Designing an antibody Fv against ParE

The target is plasmid stabilization system protein ParE, from Alphaproteobacteria: MLPVRLSPRTLADRDRLFAFLVEMSPQVADRAMAVLQDALGDIGKFPRLGRPGPPGYRRLVVRFGQGGYEVRYRIVPDAVLVTRIFHTREDR

The starting antibody is: VH: QVQLVQSGAEVKKPGASVKVSCRASGYNFLKSYISWVRQAPGQGLEWMGWISADNGETDYSQKLQGRVTMTTDTSTNTVYMELRTLQSDDTAVYYCARHKEVDPDDDTDDGLGVWGQGTTVTVSS VL: DVVMTQSPLSLPVTLGQPASISCRSSQSVVDHEGNTYLNWFQQGPGQSPRRLIYKVSNRASGVPDRFSGSGSGTDFTLKISRVEAEDVGVYYCMQYWHSPHTFGGGTKVEIK

Predicted complex (target, then binder):
């Protein structure tokens, strides 16, 4: 199991996604954050869980409601470094 | 000068394995990924996978999953590609190529910018 | 797998004339930030491939300015403004947004 670290940009991503959801429903926002937290724990346990793309990073798609999130991360010698979280809904 | 120098040609029988080396020089080996790409006679290029020089992480083409293993030796700045259970359609020139880790301030060497000279592997009975 | 389709497969050209090579991907190769993971390579006879263009339109170091790349989404083009004798060879596009990374089938450029 590797520790999972969030970049400053990822913290901003998470805050932006939370703020968007809380305007619709605080309960939905809380559930989304819980789902994301579980996914972050999963890549700490299984760093290769996400699909690789360009060399140096991986993508894990996390389903939530009718859409989901993409967690972009790298495996570095001592951690899983999460670099971005995106909403993957095509109706962006 | 940045170079990737590969091991010499190999002739193998079906069912055997081959291990090709790729030695890097002229740059920080640990800040790179090495892809392996093969080219059958008269054919196009086929990506086989990459390996991180830093931590040994790999991503293999699903077509070759289970038959290919890539490793590194950081003491000699060398990457190895082993292909097992060879068949005649594995006859090809095998290239290593560098994928430099992207630097936010310098994106001029992104995606297989340096190639080895190629290693011919012939599989025949 | 993302299929990369090049056209034409063979491109005879007259020295000094322009050449244009098309590459189409079966899926988008663009990330959520707008970065497009599409490179072009040239392989001369008996030689290793060399990178000409990275990320659609950026010329690699040492590549003459007669080479240019363009496109977006799934449709990409490599142009040679005036073909010279040393431009003969096979040209490949490659996407590396999706695993596995995939190449086009190649376009053979030759002097007629």
């Amino acid at each position: 199991m590797l520790p999972v670290r969030l970049s400053p940009r990822t913290l901003a991503d998470r805050d932006r996604l939370f703020a968007f959801l809380v305007e619709m429903s605080p309960q939905v926002a809380d559930r989304a954050m819980a789902v994301l937290q579980d996914a972050l724990g999963d890549i700490g346990k299984f760093p290769r869980l996400g699909r690789p793309g360009p060399p140096g990073y991986r993508r894990l798609v996390v389903r939530f409601g009718q859409g989901g999130y993409e967690v972009r991360y790298r495996i570095v010698p001592d951690a899983v470094l999460v670099t971005r979280i995106f909403h993957t809904r095509e109706d962006r | 000068q940045v170079q990737l120098v590969q091991s010499g040609a190999e002739v193998k029988k079906p069912g055997a394995s081959v291990k090709v080396s790729c030695r890097a020089s002229g740059y920080n080996f640990l800040k790179s990924y090495i892809s392996w790409v093969r080219q059958a006679p008269g054919q196009g290029l086929e990506w086989m996978g990459w390996i991180s020089a830093d931590n040994g992480e790999t991503d293999y083409s699903q077509k070759l999953q289970g038959r290919v293993t890539m490793t590194t030796d950081t003491s000699t700045n060398t990457v190895y590609m082993e292909l097992r259970t060879l068949q005649s359609d594995d006859t090809a020139v095998y290239y290593c190529a560098r994928h430099k880790e992207v630097d936010p301030d310098d994106d001029t060497d992104d995606g297989l910018g340096v190639w080895g000279q190629g290693t011919t592997v012939t599989v025949s009975s | 797998d993302v299929v990369m389709t090049q056209s034409p497969l063979s491109l005879p050209v007259t020295l000094g004339q322009p050449a244009s090579i098309s590459c189409r991907s079966s899926q988008s190769v663009v990330d959520h930030e707008g970065n497009t993971y599409l490179n072009w390579f040239q392989q001369g006879p008996g030689q290793s491939p060399r990178r000409l263009i990275y990320k659609v339109s950026n010329r690699a170091s040492g590549v003459p300015d007669r080479f240019s790349g363009s496109g977006s989404g799934t449709d990409f083009t490599l142009k040679i403004s005036r073909v010279e004798a040393e431009d003969v060879g096979v040209y490949y596009c490659m996407q590396y947004w999706h695993s596995p990374h995939t190449f086009g089938g190649g376009t053979k450029v030759e002097i007629k």

The site lies mostly on strands of ParE. A proline-rich stretch, P52 to G56, runs into a loop, and around it are the arginines R48, R58, R59, R72, R74 and R84 and the nonpolar I75, L81 and F86. Antibody residues are marked VH or VL and numbered sequentially along each chain; unmarked residues are ParE's. All structures and outcomes here are computed predictions, and experiments might disagree.

1. In CDR-L3, VL Y96 rests against P54. Does VL Y96W weaken or strengthen the predicted grip? It strengthens it, and the mutation is kept. Tryptophan covers both P54 and P55. A ring without a hydroxyl may suit these nonpolar prolines, whether or not the extra reach matters.

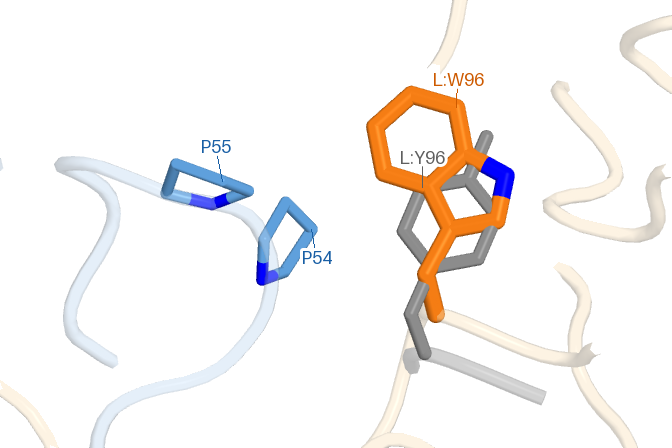
VL Y96W beside P54 and P55, with the old side chain gray, the new one orange and target residues blue. Here and below, any dashes link polar atoms that lie close in one sampled model; the description keeps to bonds found in a majority of the models.

2. VH E101, in CDR-H3, only grazes R74 at this stage. What is expected of VH E101I relative to the best design so far? Binding is likely comparable, and glutamate stays. Isoleucine finds no lasting partner, while VH P104 loses L81 and VL E33 loses its packing against R84. The glutamate apparently contributes little here.

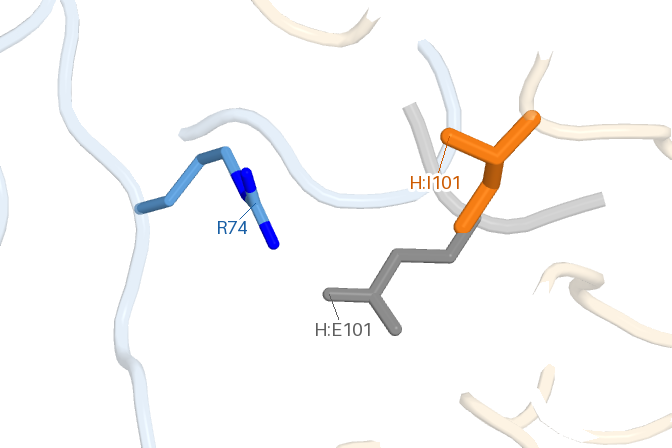
VH E101I beside R74.

3. VH D54 touches P77, VL H32 touches F86, and VL W97 lies against P54 and R59, its backbone hydrogen-bonding to R59. Are VH D54N, VL H32L and VL W97Y together an improvement? Yes, a predicted improvement, and all are carried forward. Asparagine and tyrosine preserve the old contacts, and leucine meets E70 and F86, though VL E33 stops packing against R84. Leucine may suit the nonpolar F86, but no mutation can be credited alone.

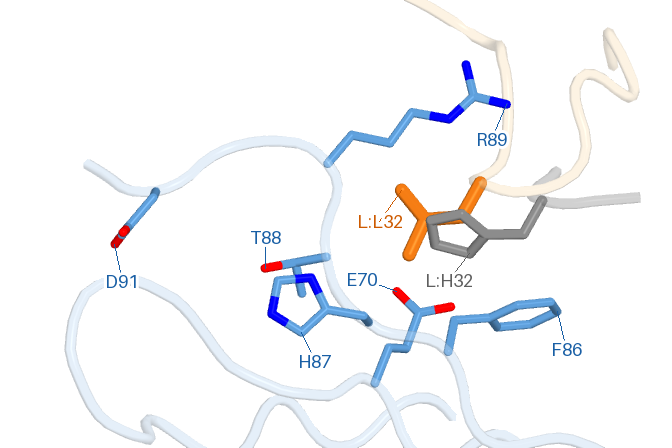
VL H32L with E70, F86 and neighboring target residues.

4. VH N55 hydrogen-bonds to the I75 backbone, VH P104 touches L81, and the VH D106 backbone bonds to R74. Would VH N55D, VH P104F and VH D106S leave binding unaffected? No, predicted binding drops sharply. Phenylalanine spreads over L6, S7 and L81 to T83, but aspartate merely brushes I75 and V76, and serine Y57. The lost hydrogen bonds may outweigh the added packing.

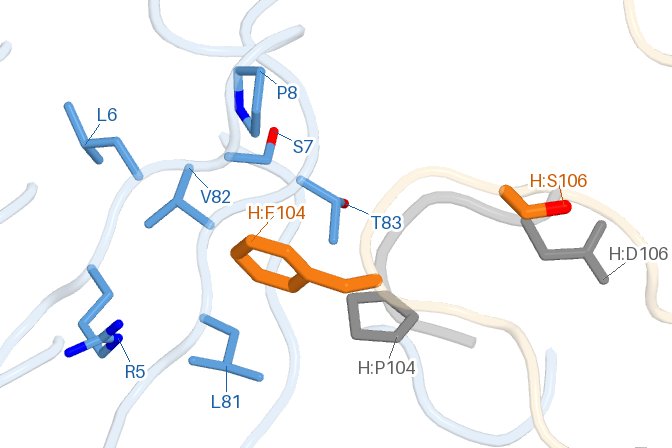
VH P104F and VH D106S with R5 to P8 and L81 to T83.

5. The VH D105 backbone bonds to R9, VL G34 has no stable partner, and VL W96 covers P54 and P55. What do VH D105Y, VL G34R and VL W96F do to predicted affinity? They reduce it. Tyrosine meets S7 and L81, arginine stays unengaged, phenylalanine skims G53 and P54, and VH N54 loses P77. A more positive binder may suit this arginine-rich site poorly, though the causes are entangled.

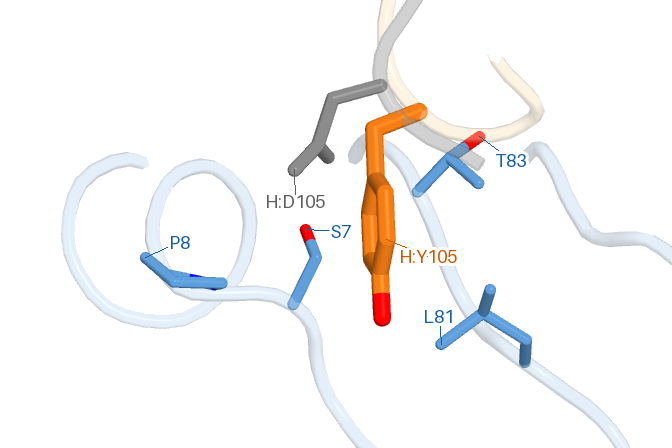
VH D105Y with S7, P8, L81 and T83.

6. In CDR-H2, VH N55 bonds to the I75 backbone. Does VH N55S loosen or tighten the modelled hold? It tightens it, and serine is kept. The bond survives and packing against V76 appears; elsewhere, VH P104 reaches T83 and VL D31 hydrogen-bonds to Y57. A shorter hydrogen-bond donor probably lets the loop settle closer to the strand.

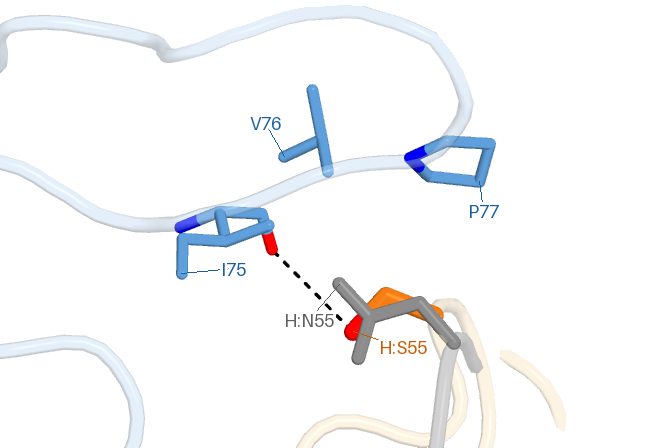
VH N55S beside I75, V76 and P77.

7. VH Y33, in CDR-H1, lies over P55 and G56 and bonds to the G56 backbone. How is VH Y33T expected to compare with the best design so far? Binding is likely much impaired. Threonine retains only P55. Although VH E57 gains a salt bridge to R48, the bonds from VH S55 to I75 and VL D31 to Y57 disappear. Threonine seems too short to replace the ring and its distant hydroxyl.

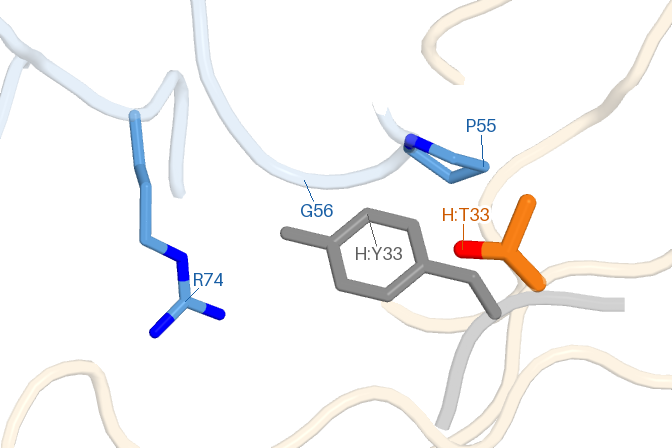
VH Y33T with P55, G56 and R74.

8. VL S99, in CDR-L3, sits against P52. Is VL S99K an improvement? No, it is predicted to be a large step backward. Lysine still touches P52 and VH D107 pairs with R72, but VH S55 loses its I75 bond and VH P104 leaves T83. A long, positive side chain may shift the antibody's seating on this basic surface.

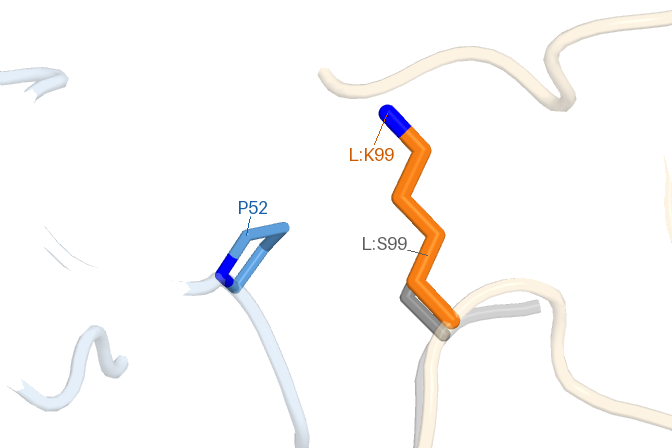
VL S99K beside P52.

9. VH E57 forms a salt bridge with R58 and touches I75, VH D105 touches P8, and VH D109 has no regular contact. Would VH E57Y, VH D105E and VH D109R leave binding unchanged? No, computed binding falls steeply. The variant cannot be placed reliably, so its contacts are unknown. Removing acids and adding arginine near a basic site is a plausible cause.

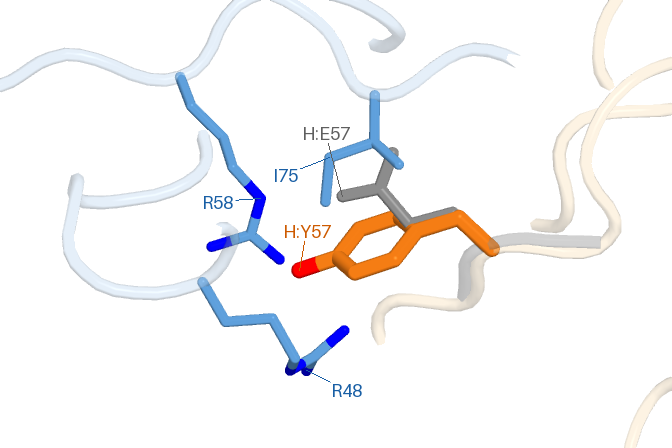
VH E57Y, overlaid on the earlier design's pose, with R48, R58 and I75.

10. VH E57 engages R58 and I75, VH P104 touches T83, and VL S99 touches P52. What do VH E57D, VH P104A and VL S99N do to expected affinity? They lower it. Aspartate keeps both partners and adds R48, and VH W50 bonds to the G53 backbone. However, alanine only skims its surroundings and asparagine moves to G53, so poorer packing may outweigh the polar gains.

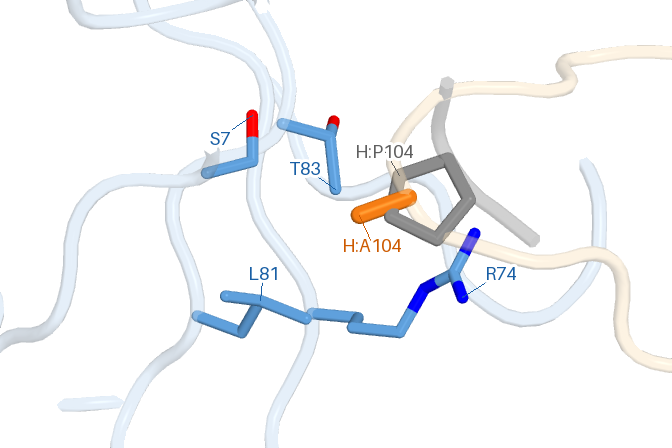
VH P104A with S7, R74, L81 and T83.

11. VL W96 lies against P54 and P55. Does VL W96F alone weaken or strengthen the grip? Neither: the predicted grip is essentially unchanged, and tryptophan stays. Phenylalanine only brushes G53 and P54, suggesting that trial 1 owes more to shedding the hydroxyl than to reaching P55. It also points toward the other mutations as the trouble in trial 5.

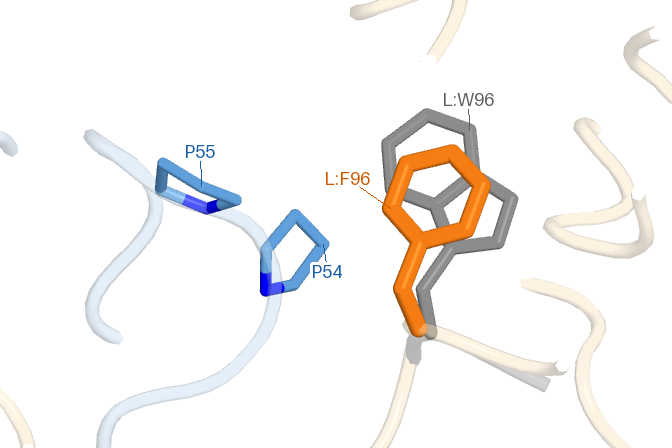
VL W96F beside P54 and P55.

12. VH Y33 holds P55 and G56, VH P104 touches T83, and VL D31 bonds to Y57. What is expected of VH Y33S, VH P104V and VL D31E together? Binding is likely far poorer. Valine meets S7 and L81 and glutamate pairs with R72, but serine retains only P55. CDR-H2 also loses V76 and P77, and VH E101 its salt bridge to R74. Given trial 7, losing the tyrosine could be explanation enough.

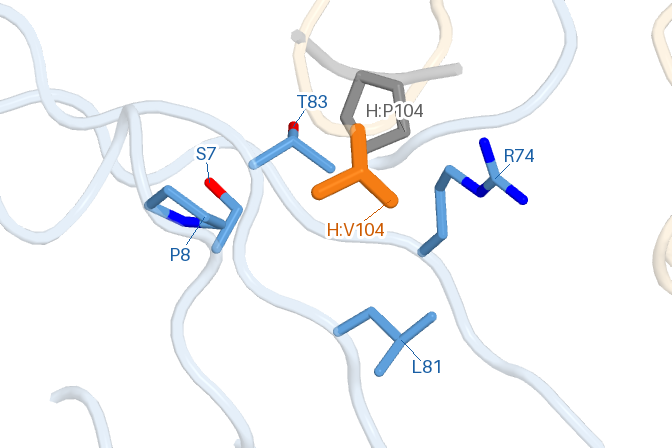
VH P104V with S7, P8, R74, L81 and T83.

13. VH D105 touches P8, VL D31 bonds to Y57, and VL S99 touches P52. Do VH D105Y, VL D31E and VL S99D improve on the best design so far? No, they bring a large predicted setback. Tyrosine meets S7 and L81, glutamate engages R72 and F86, and aspartate keeps P52. Meanwhile VH N54 and VH S55 lose their contacts along I75 to P77, which may explain the drop without identifying its source.

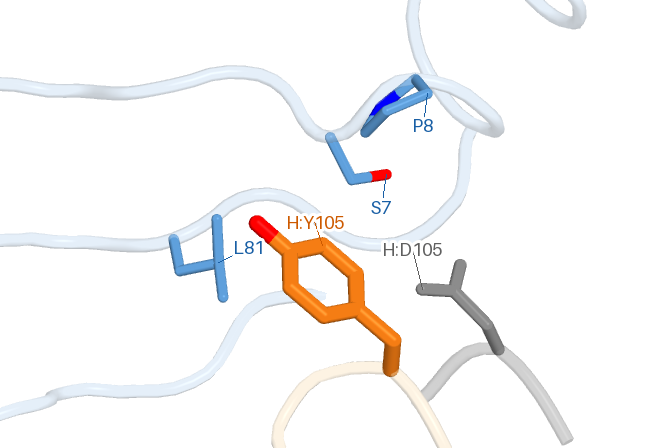
VH D105Y with S7, P8 and L81, the old binder overlaid on the new pose.

14. VL S99 rests on P52. Would VL S99W leave binding unaffected? No, modelled binding drops greatly. Tryptophan keeps P52, and VH E57 and VH D59 gain salt bridges to R48. Yet VH S55 and VL D31 lose their hydrogen bonds, and VH P104 leaves T83. The resemblance to lysine suggests that bulk, even uncharged, disturbs the fit.

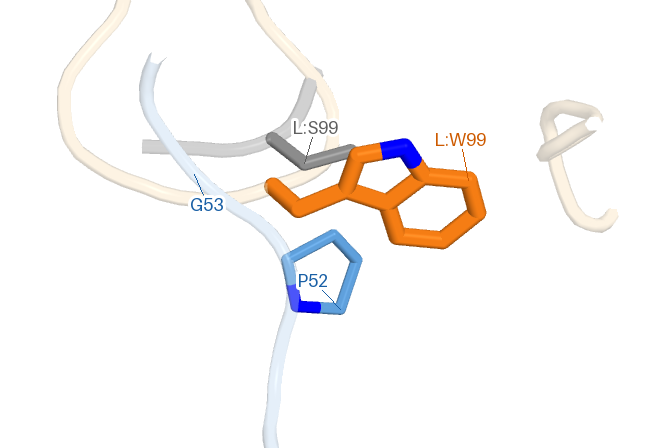
VL S99W beside P52 and G53.

15. VH W50 lies on P55, VH E101 now pairs with R74, and VH D105 touches P8. What do VH W50S, VH E101W and VH D105Y do to computed affinity? They reduce it. Tyrosine covers S7, P8 and L81, but serine scarcely reaches P55, tryptophan scarcely reaches R74, and the VH V102 backbone loses its bond to R74. A looser hold on P55 and R74 is a possible cause.

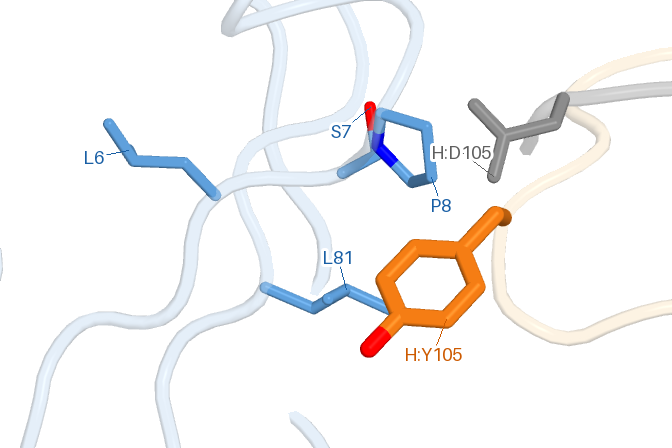
VH D105Y with L6 to P8 and L81, the old binder superimposed on the new pose.

16. VL Y97 nestles against P54, Y57 and R59. Does VL Y97I weaken or strengthen the predicted grip? It weakens it greatly. Isoleucine makes only glancing contacts, and the bonds from VH V102 to R74 and VL D31 to Y57 vanish. Since tryptophan also packs here, a broad, flat ring seems necessary to span the proline and arginine.

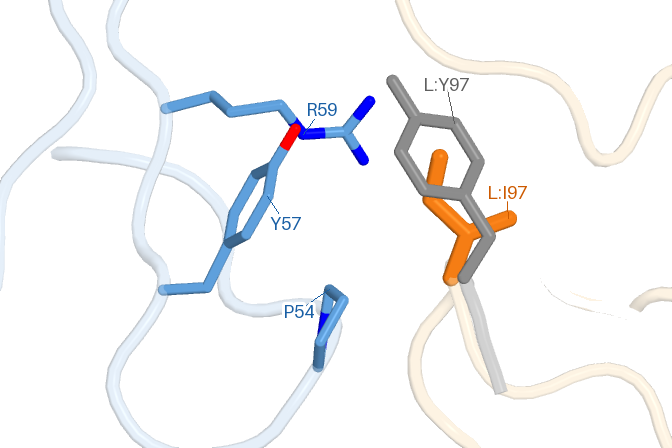
VL Y97I with P54, Y57 and R59.

17. VL S99 contacts P52. How is VL S99M expected to compare with the best design so far? Binding is likely impaired. Methionine touches P52 and G53, and VH D59 gains salt bridges to R48 and R58, so the contacts do not explain the loss. Size may again be the problem, softened by a flexible, neutral chain.

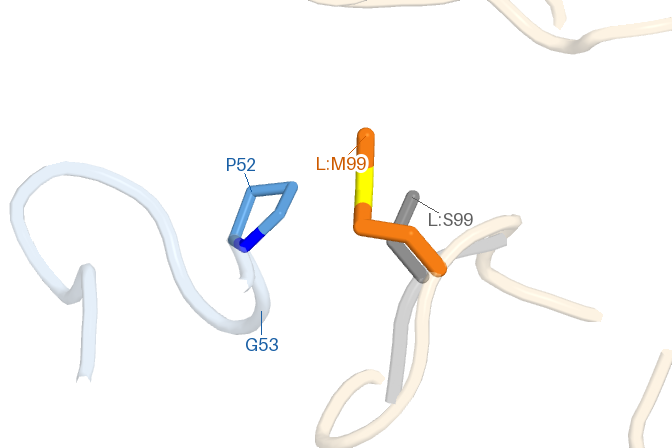
VL S99M beside P52 and G53.

The best design overall comes from trial 6 and is predicted to bind far better than the start. It carries VH D54N, VH N55S, VL H32L, VL Y96W and VL W97Y: VH: QVQLVQSGAEVKKPGASVKVSCRASGYNFLKSYISWVRQAPGQGLEWMGWISANSGETDYSQKLQGRVTMTTDTSTNTVYMELRTLQSDDTAVYYCARHKEVDPDDDTDDGLGVWGQGTTVTVSS VL: DVVMTQSPLSLPVTLGQPASISCRSSQSVVDLEGNTYLNWFQQGPGQSPRRLIYKVSNRASGVPDRFSGSGSGTDFTLKISRVEAEDVGVYYCMQWYHSPHTFGGGTKVEIK

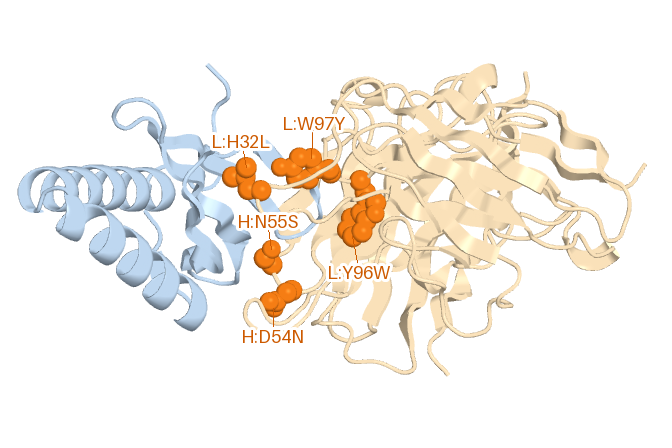
The final complex, with ParE pale blue, the antibody pale orange and side chains that differ from the start as orange spheres.

The predictions favor aromatic rings around ParE's P54 to G56: tyrosine at VH 33, a ring such as tyrosine at VL 97, and tryptophan or phenylalanine at VL 96. VH W50, VH H99, VL Y37 and VL H101 complete this enclosure, though none is tested alone. Serine is favored at VH 55, against the I75 backbone, and at VL 99, beside P52. VH N54 and VL L32 are supported only as part of a group.

Acids meet the surrounding arginines, with VH E57 facing R58 and VL E33 facing R72 and R84, although VH E101 appears replaceable when tested alone. The predictions disfavor shrinking VH Y33 or VL Y97, enlarging VL S99 and, less certainly, adding positive charge. New contacts alone are a poor guide, since several variants gain them while losing hydrogen bonds elsewhere and are predicted to bind worse.